Student: The target is the sulfur carrier protein ThiS from Planctomycetaceae: MAELNAQQSPGEIVVTINSQERSLPVEMNLTQLIELLKLEPRYLAIELNGQVISRKLHATTRLTEGDVLEVVTLVGGG

The starting nanobody is: DVQLVESGGGLVQPGGSLRLSCAASESIASIKMLAWYRQGPGEQRELVAVIHSNGVTKYADSVKGRFTISRDNAKNMVYLLMSNLRPEDTAVYYCNRNRLDPWGQGTQVTVSS

Co-folded model of the target and the binder:
Amino acid sequence: MAELNAQQSPGEIVVTINSQERSLPVEMNLTQLIELLKLEPRYLAIELNGQVISRKLHATTRLTEGDVLEVVTLVGGG
Amino acid sequence: DVQLVESGGGLVQPGGSLRLSCAASESIASIKMLAWYRQGPGEQRELVAVIHSNGVTKYADSVKGRFTISRDNAKNMVYLLMSNLRPEDTAVYYCNRNRLDPWGQGTQVTVSS
């Protein structure tokens, strides 16, 4: 009988995105997160732990256990 | 391993207020994220509020404007101040570092007239 150890895989972290918890692979950066969420990088802003992270820094900003993110999509007429 | 013990639950009338407490067995100053969750009857446990070690807070949409999470590093306490309570807020409330850490017994909040 399998043990109930399904809480967290060794290669994953738990973060909060828009007030929802989500498990992500370790060493994921913000560019990879945007791709995972199927969002357009030109039309969003990311706040990480209270700090807005400019688009030029997305590829070099890695997520860690317990990070708190807000992802705000910029809604426009086109 | 840090142990987190919830308290302060009780029976309260709709529109009332209640403050929940979470006492930590170790310093919380270095704990990056602390959160309150709740589980109502027959429901999945849901995230209610988070507080980051730098003071940033976030809330579930269902409680925004009514609940306030705070932390007191000097007292090793995390609090949830609940205002304008509704019957839908009835649940067992849990404090934890994330959803994958072991859960405590929680503290029951019942909102009923």

Tutor: Every structure and change in binding discussed here is predicted, not measured.

Student: Numbering sequentially along each chain, what comes of changing the binder's methionine 33 to isoleucine, lysine 58 to methionine and asparagine 98 to glycine?

Tutor: This is expected to hurt. The variant has no reliable pose, but originally Met33 rests on target Gly66, Lys58 forms salt bridges with target Glu47 and Glu70, and Asn98 hydrogen-bonds to target Glu65. Removing a positive charge beside those acids may contribute.

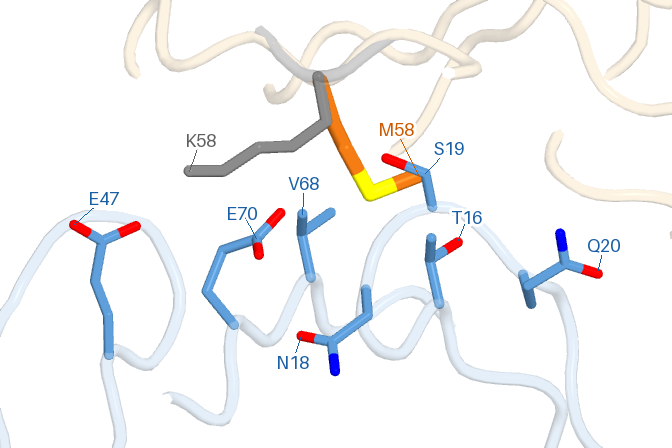
Lysine 58 to methionine, overlaid on the earlier pose near target Glu47 and Glu70, with the old side chain gray, the new orange and target residues blue. Here and below, any dashes link polar atoms that lie close in one sampled model; the text counts only contacts that most of the models share.

Student: What about asparagine 54 to arginine and tyrosine 59 to asparagine, both in CDR2?

Tutor: The pair is expected to hurt, leaving the pose uncertain. Asn54 hydrogen-bonds to the backbone of target Asn49, which a long arginine may struggle to do. Tyr59 bonds to target Ser19 through its own backbone, so its part is less clear.

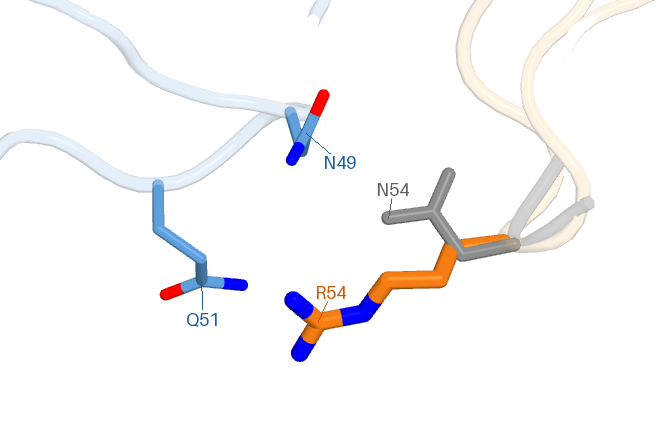
Asparagine 54 to arginine, overlaid on the earlier pose near target Asn49 and Gln51.

Student: And valine 56 to leucine with tyrosine 59 to serine?

Tutor: These are expected to help, and they make a new incumbent. Val56 touches target Gly50, whereas Leu56 lies against target Asn49 and Val68, perhaps thanks to its longer reach. The binder's His52 and Lys58 lose touch with that valine, while Ser59 keeps the backbone bond.

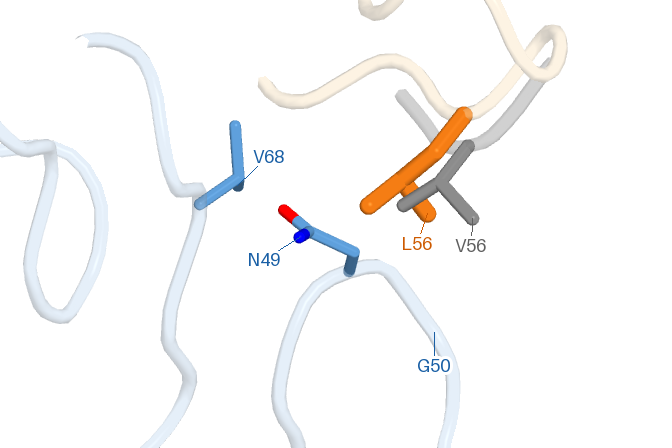
Valine 56 to leucine, with target Asn49, Gly50 and Val68.

Student: Suppose we change asparagine 54 to leucine and aspartate 101 to asparagine.

Tutor: That is expected to hurt badly, and no convincing pose emerges. Asp101, in CDR3, has no steady target contact. Suspicion therefore falls on leucine, whose side chain cannot make Asn54's hydrogen bond.

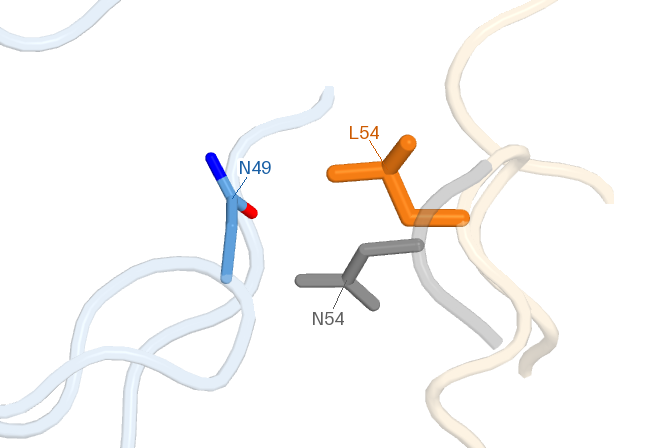
Asparagine 54 to leucine, with target Asn49.

Student: How do valine 50 to phenylalanine, leucine 56 to arginine and asparagine 98 to phenylalanine fare?

Tutor: They too are expected to hurt badly, with the pose unresolved. In the incumbent, Val50 only grazes target Thr16 and Val68, and Asn98 sits against target Val14 while bonding to Glu65. The rings might crowd these spots, and arginine replaces Leu56's hydrophobic surface with a charge.

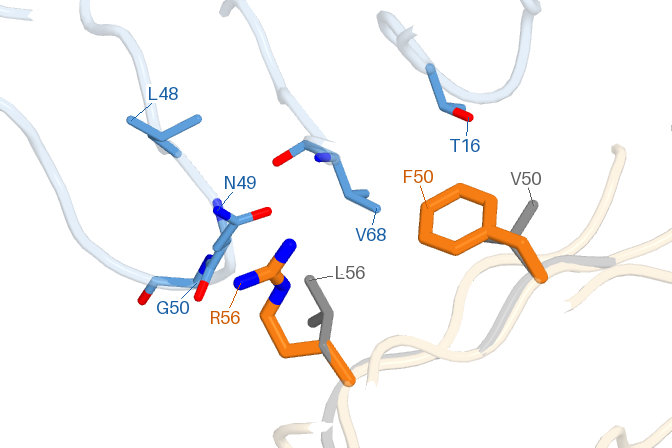
Leucine 56 to arginine and valine 50 to phenylalanine, overlaid on the earlier pose near target Thr16, Asn49 and Val68.

Student: What happens with methionine 33 to arginine and lysine 58 to arginine?

Tutor: The combination is expected to help, so it is carried forward. Arg33, in CDR1, keeps methionine's contact with target Gly66 and adds a hydrogen bond to target Thr16 and a salt bridge to Glu21. Arg58 preserves lysine's salt bridges, and His52 regains target Val68. The new contacts suggest position 33 contributes, though neither substitution appears alone.

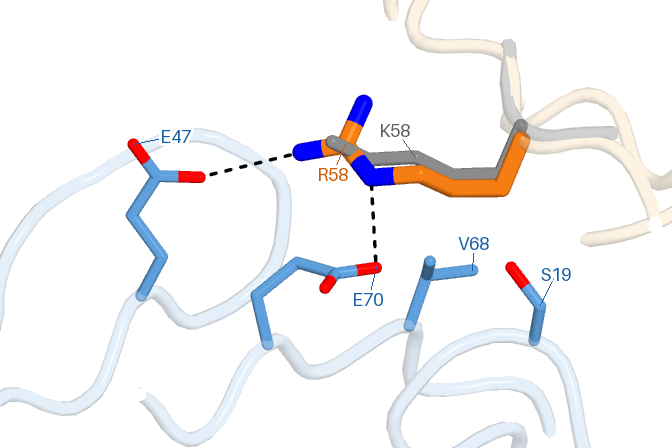
Lysine 58 to arginine, with target Glu47, Val68 and Glu70.

Student: In CDR3, what about leucine 100 to arginine and aspartate 101 to serine?

Tutor: They are expected to make little difference, and the incumbent stays. Leu100 lies against target Gln7, Gln8 and Val14. Arginine keeps the valine but trades the glutamines for a salt bridge with target Glu12, apparently an even exchange. Ser101, like aspartate, makes no lasting contact.

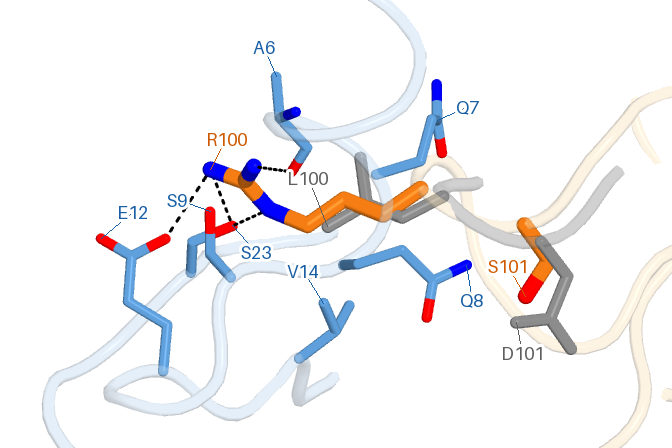
Leucine 100 to arginine and aspartate 101 to serine, with target Gln8, Glu12 and Val14.

Student: And leucine 56 to isoleucine with leucine 100 to isoleucine?

Tutor: Modest as they look, they are expected to hurt greatly. Ile56 loses target Asn49 and Val68, keeping only Gly50, and Ile100 keeps only target Gln8. The binder's Arg99 also loses its backbone bond to target Glu21. Branching nearer the backbone seems to compromise the fit.

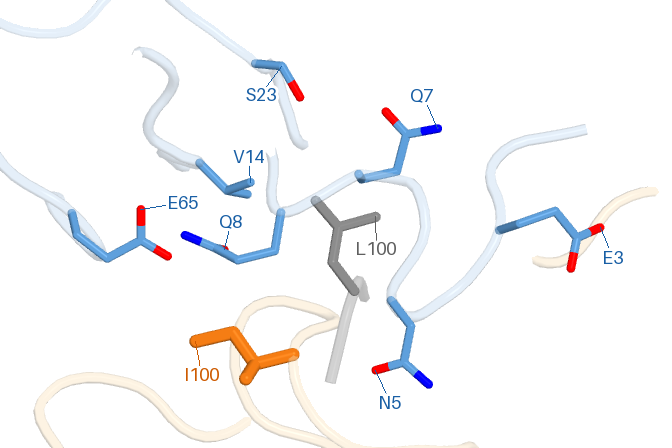
Leucine 100 to isoleucine, with target Gln7, Gln8 and Val14.

Student: What if serine 53 to lysine accompanies leucine 100 to arginine and aspartate 101 to serine?

Tutor: This set is expected to help, and all three join the incumbent. Arg100 again reaches target Glu12 and Val14. Since the CDR3 pair alone changes little, Lys53 makes the difference here, yet neither it nor serine steadily touches the target. Contacts don't explain the gain, though longer-range attraction to the acidic surface might.

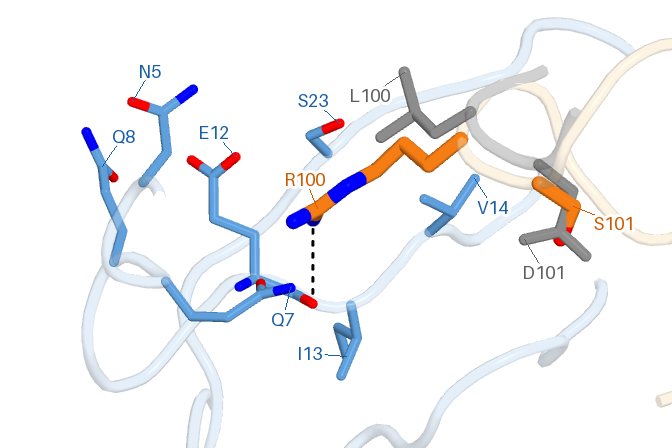
Leucine 100 to arginine and aspartate 101 to serine, with target Glu12 and Val14.

Student: How about lysine 32 to glutamate and arginine 99 to methionine?

Tutor: These are expected to hurt severely, and no dependable pose remains. Lys32 pairs with target Asp67 and hydrogen-bonds to target Thr64 and the Glu65 backbone, so glutamate would probably be repelled. Arg99 bonds to target Glu21 and Ser23, and methionine lacks its polar tip.

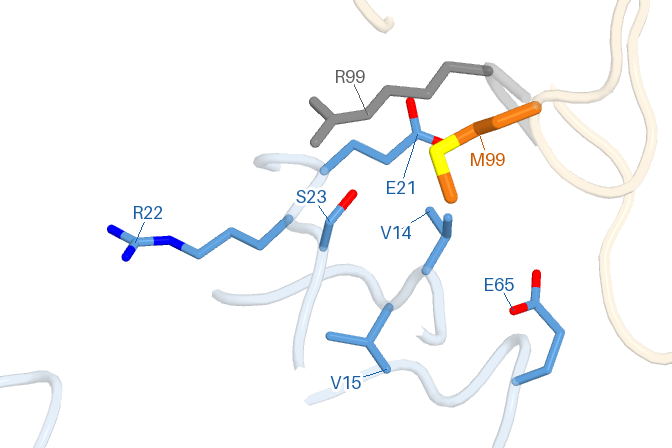
Arginine 99 to methionine, overlaid on the earlier pose near target Glu21 and Ser23.

Student: What follows from valine 50 to isoleucine and arginine 58 to serine?

Tutor: The round is expected to hurt a great deal. Ile50 sits more snugly against target Thr16 and Val68, and Ser58 finds a hydrogen bond to target Ser19. But the salt bridges to target Glu47 and Glu70 disappear, which probably outweighs those gains.

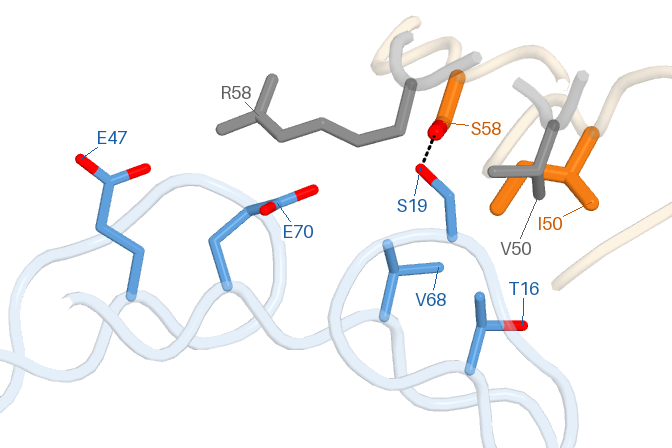
Arginine 58 to serine and valine 50 to isoleucine, with target Thr16, Ser19, Glu47 and Glu70.

Student: And going back, with leucine 56 to valine and serine 59 to tyrosine?

Tutor: Reverting is expected to hurt. Val56 merely brushes target Asn49 and Gly50 and misses Val68, whereas leucine covers them all. Position 59 keeps its backbone bond either way, so the shorter side chain at 56 is the likelier cause.

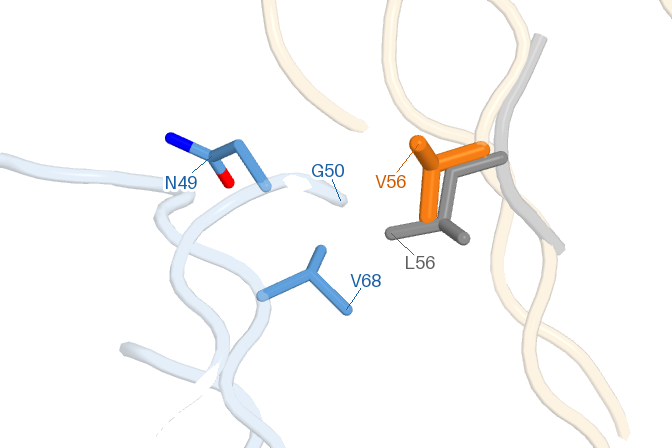
Leucine 56 to valine, with target Asn49, Gly50 and Val68.

Student: What of histidine 52 to tyrosine with arginine 100 to asparagine?

Tutor: They are expected to hurt sharply, with no trustworthy pose. His52 touches and hydrogen-bonds to target Asn49, where tyrosine may be too large. Asn100 lacks the charge for a salt bridge to target Glu12.

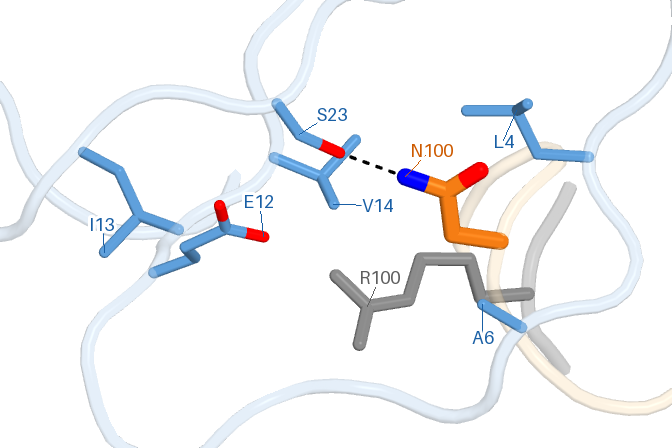
Arginine 100 to asparagine, with target Glu12 and Val14.

Student: Suppose we combine lysine 32 to histidine, arginine 99 to histidine and arginine 100 to asparagine.

Tutor: Again this is expected to hurt sharply, and the pose is uncertain. Long, positive side chains give way to shorter, largely neutral ones, plausibly sacrificing their bonds to target Asp67, Ser23 and Glu12.

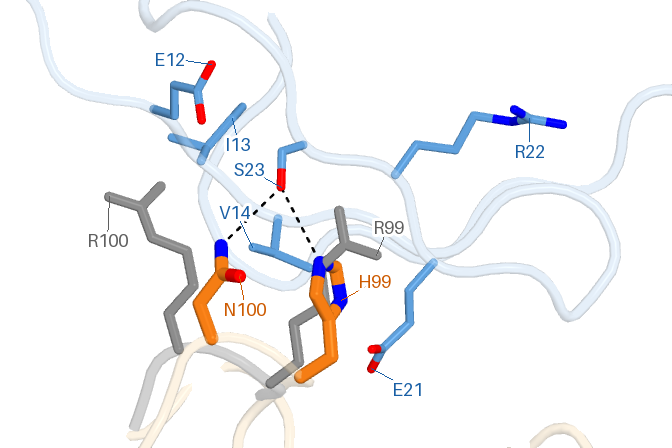
Arginine 99 to histidine and arginine 100 to asparagine, with target Glu12, Glu21 and Ser23.

Student: How do leucine 56 to tyrosine, serine 59 to tyrosine and asparagine 98 to threonine do?

Tutor: Together they are expected to help, and they are kept. Tyr56 covers leucine's patch and extends to target Glu47, adding a hydrogen bond. Tyr59 and Thr98 preserve their predecessors' contacts. Elsewhere, Val50 and Arg58 settle against target Val68, Arg100 switches its salt bridge from target Glu12 to Glu65, and His52 loses its hydrogen bond. Tyr56 looks important but is not isolated.

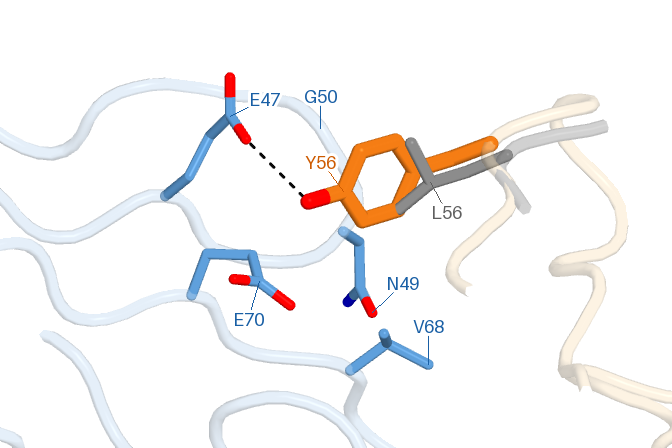
Leucine 56 to tyrosine, with target Glu47, Asn49, Gly50 and Val68.

Student: And tyrosine 56 to glycine, arginine 58 to valine and tyrosine 59 to threonine?

Tutor: That is expected to hurt heavily. Gly56 hardly meets the target, and Val58 touches target Ser19 and Val68 but cannot form salt bridges. Thr59 keeps the backbone bond, while Asn54 and Thr98 lose their hydrogen bonds. Stripping CDR2 down seems to loosen the wider interface.

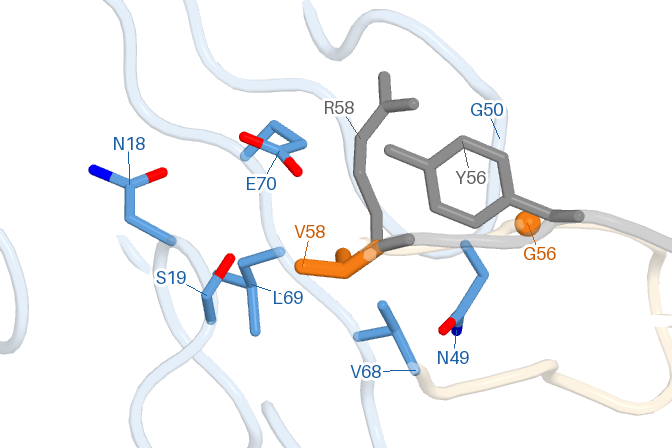
Arginine 58 to valine and tyrosine 56 to glycine, with target Ser19, Asn49, Val68 and Glu70.

Student: Which design comes out best overall?

Tutor: The incumbent, carrying Arg33, Lys53, Tyr56, Arg58, Thr98, Arg100 and Ser101. It has a confidently modelled interface and is predicted to bind far better than the start: DVQLVESGGGLVQPGGSLRLSCAASESIASIKRLAWYRQGPGEQRELVAVIHKNGYTRYADSVKGRFTISRDNAKNMVYLLMSNLRPEDTAVYYCNRTRRSPWGQGTQVTVSS

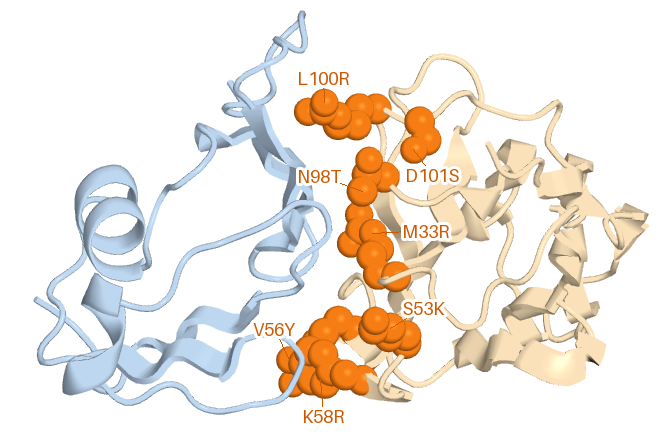
The final complex, with the target pale blue, the binder pale orange and side chains that differ from the start as orange spheres.

Student: So what does this target want from a binder?

Tutor: The predictions favor long, positive side chains facing its acids: binder Lys32 at target Asp67, Arg33 at Glu21, Arg58 at Glu47 and Glu70, and Arg100 at Glu65 or Glu12, although leucine does about as well at 100. Lys53 appears useful without steady contact.

They also favor tyrosine or leucine at binder position 56 to cover target Asn49, Gly50 and Val68. Binder His52 and Asn54 meet target Asn49, Arg99 and framework Tyr37 hold target Glu21, and a small polar residue at 98 bonds to target Glu65. Position 59 binds through its backbone and accepts serine or tyrosine.

They argue against removing the positive charge at 32, 58 or 99, putting short or beta-branched residues at 56, and adding bulk at 50, 52, 54 or 98. Because these substitutions come in combinations, each individual warning remains an inference.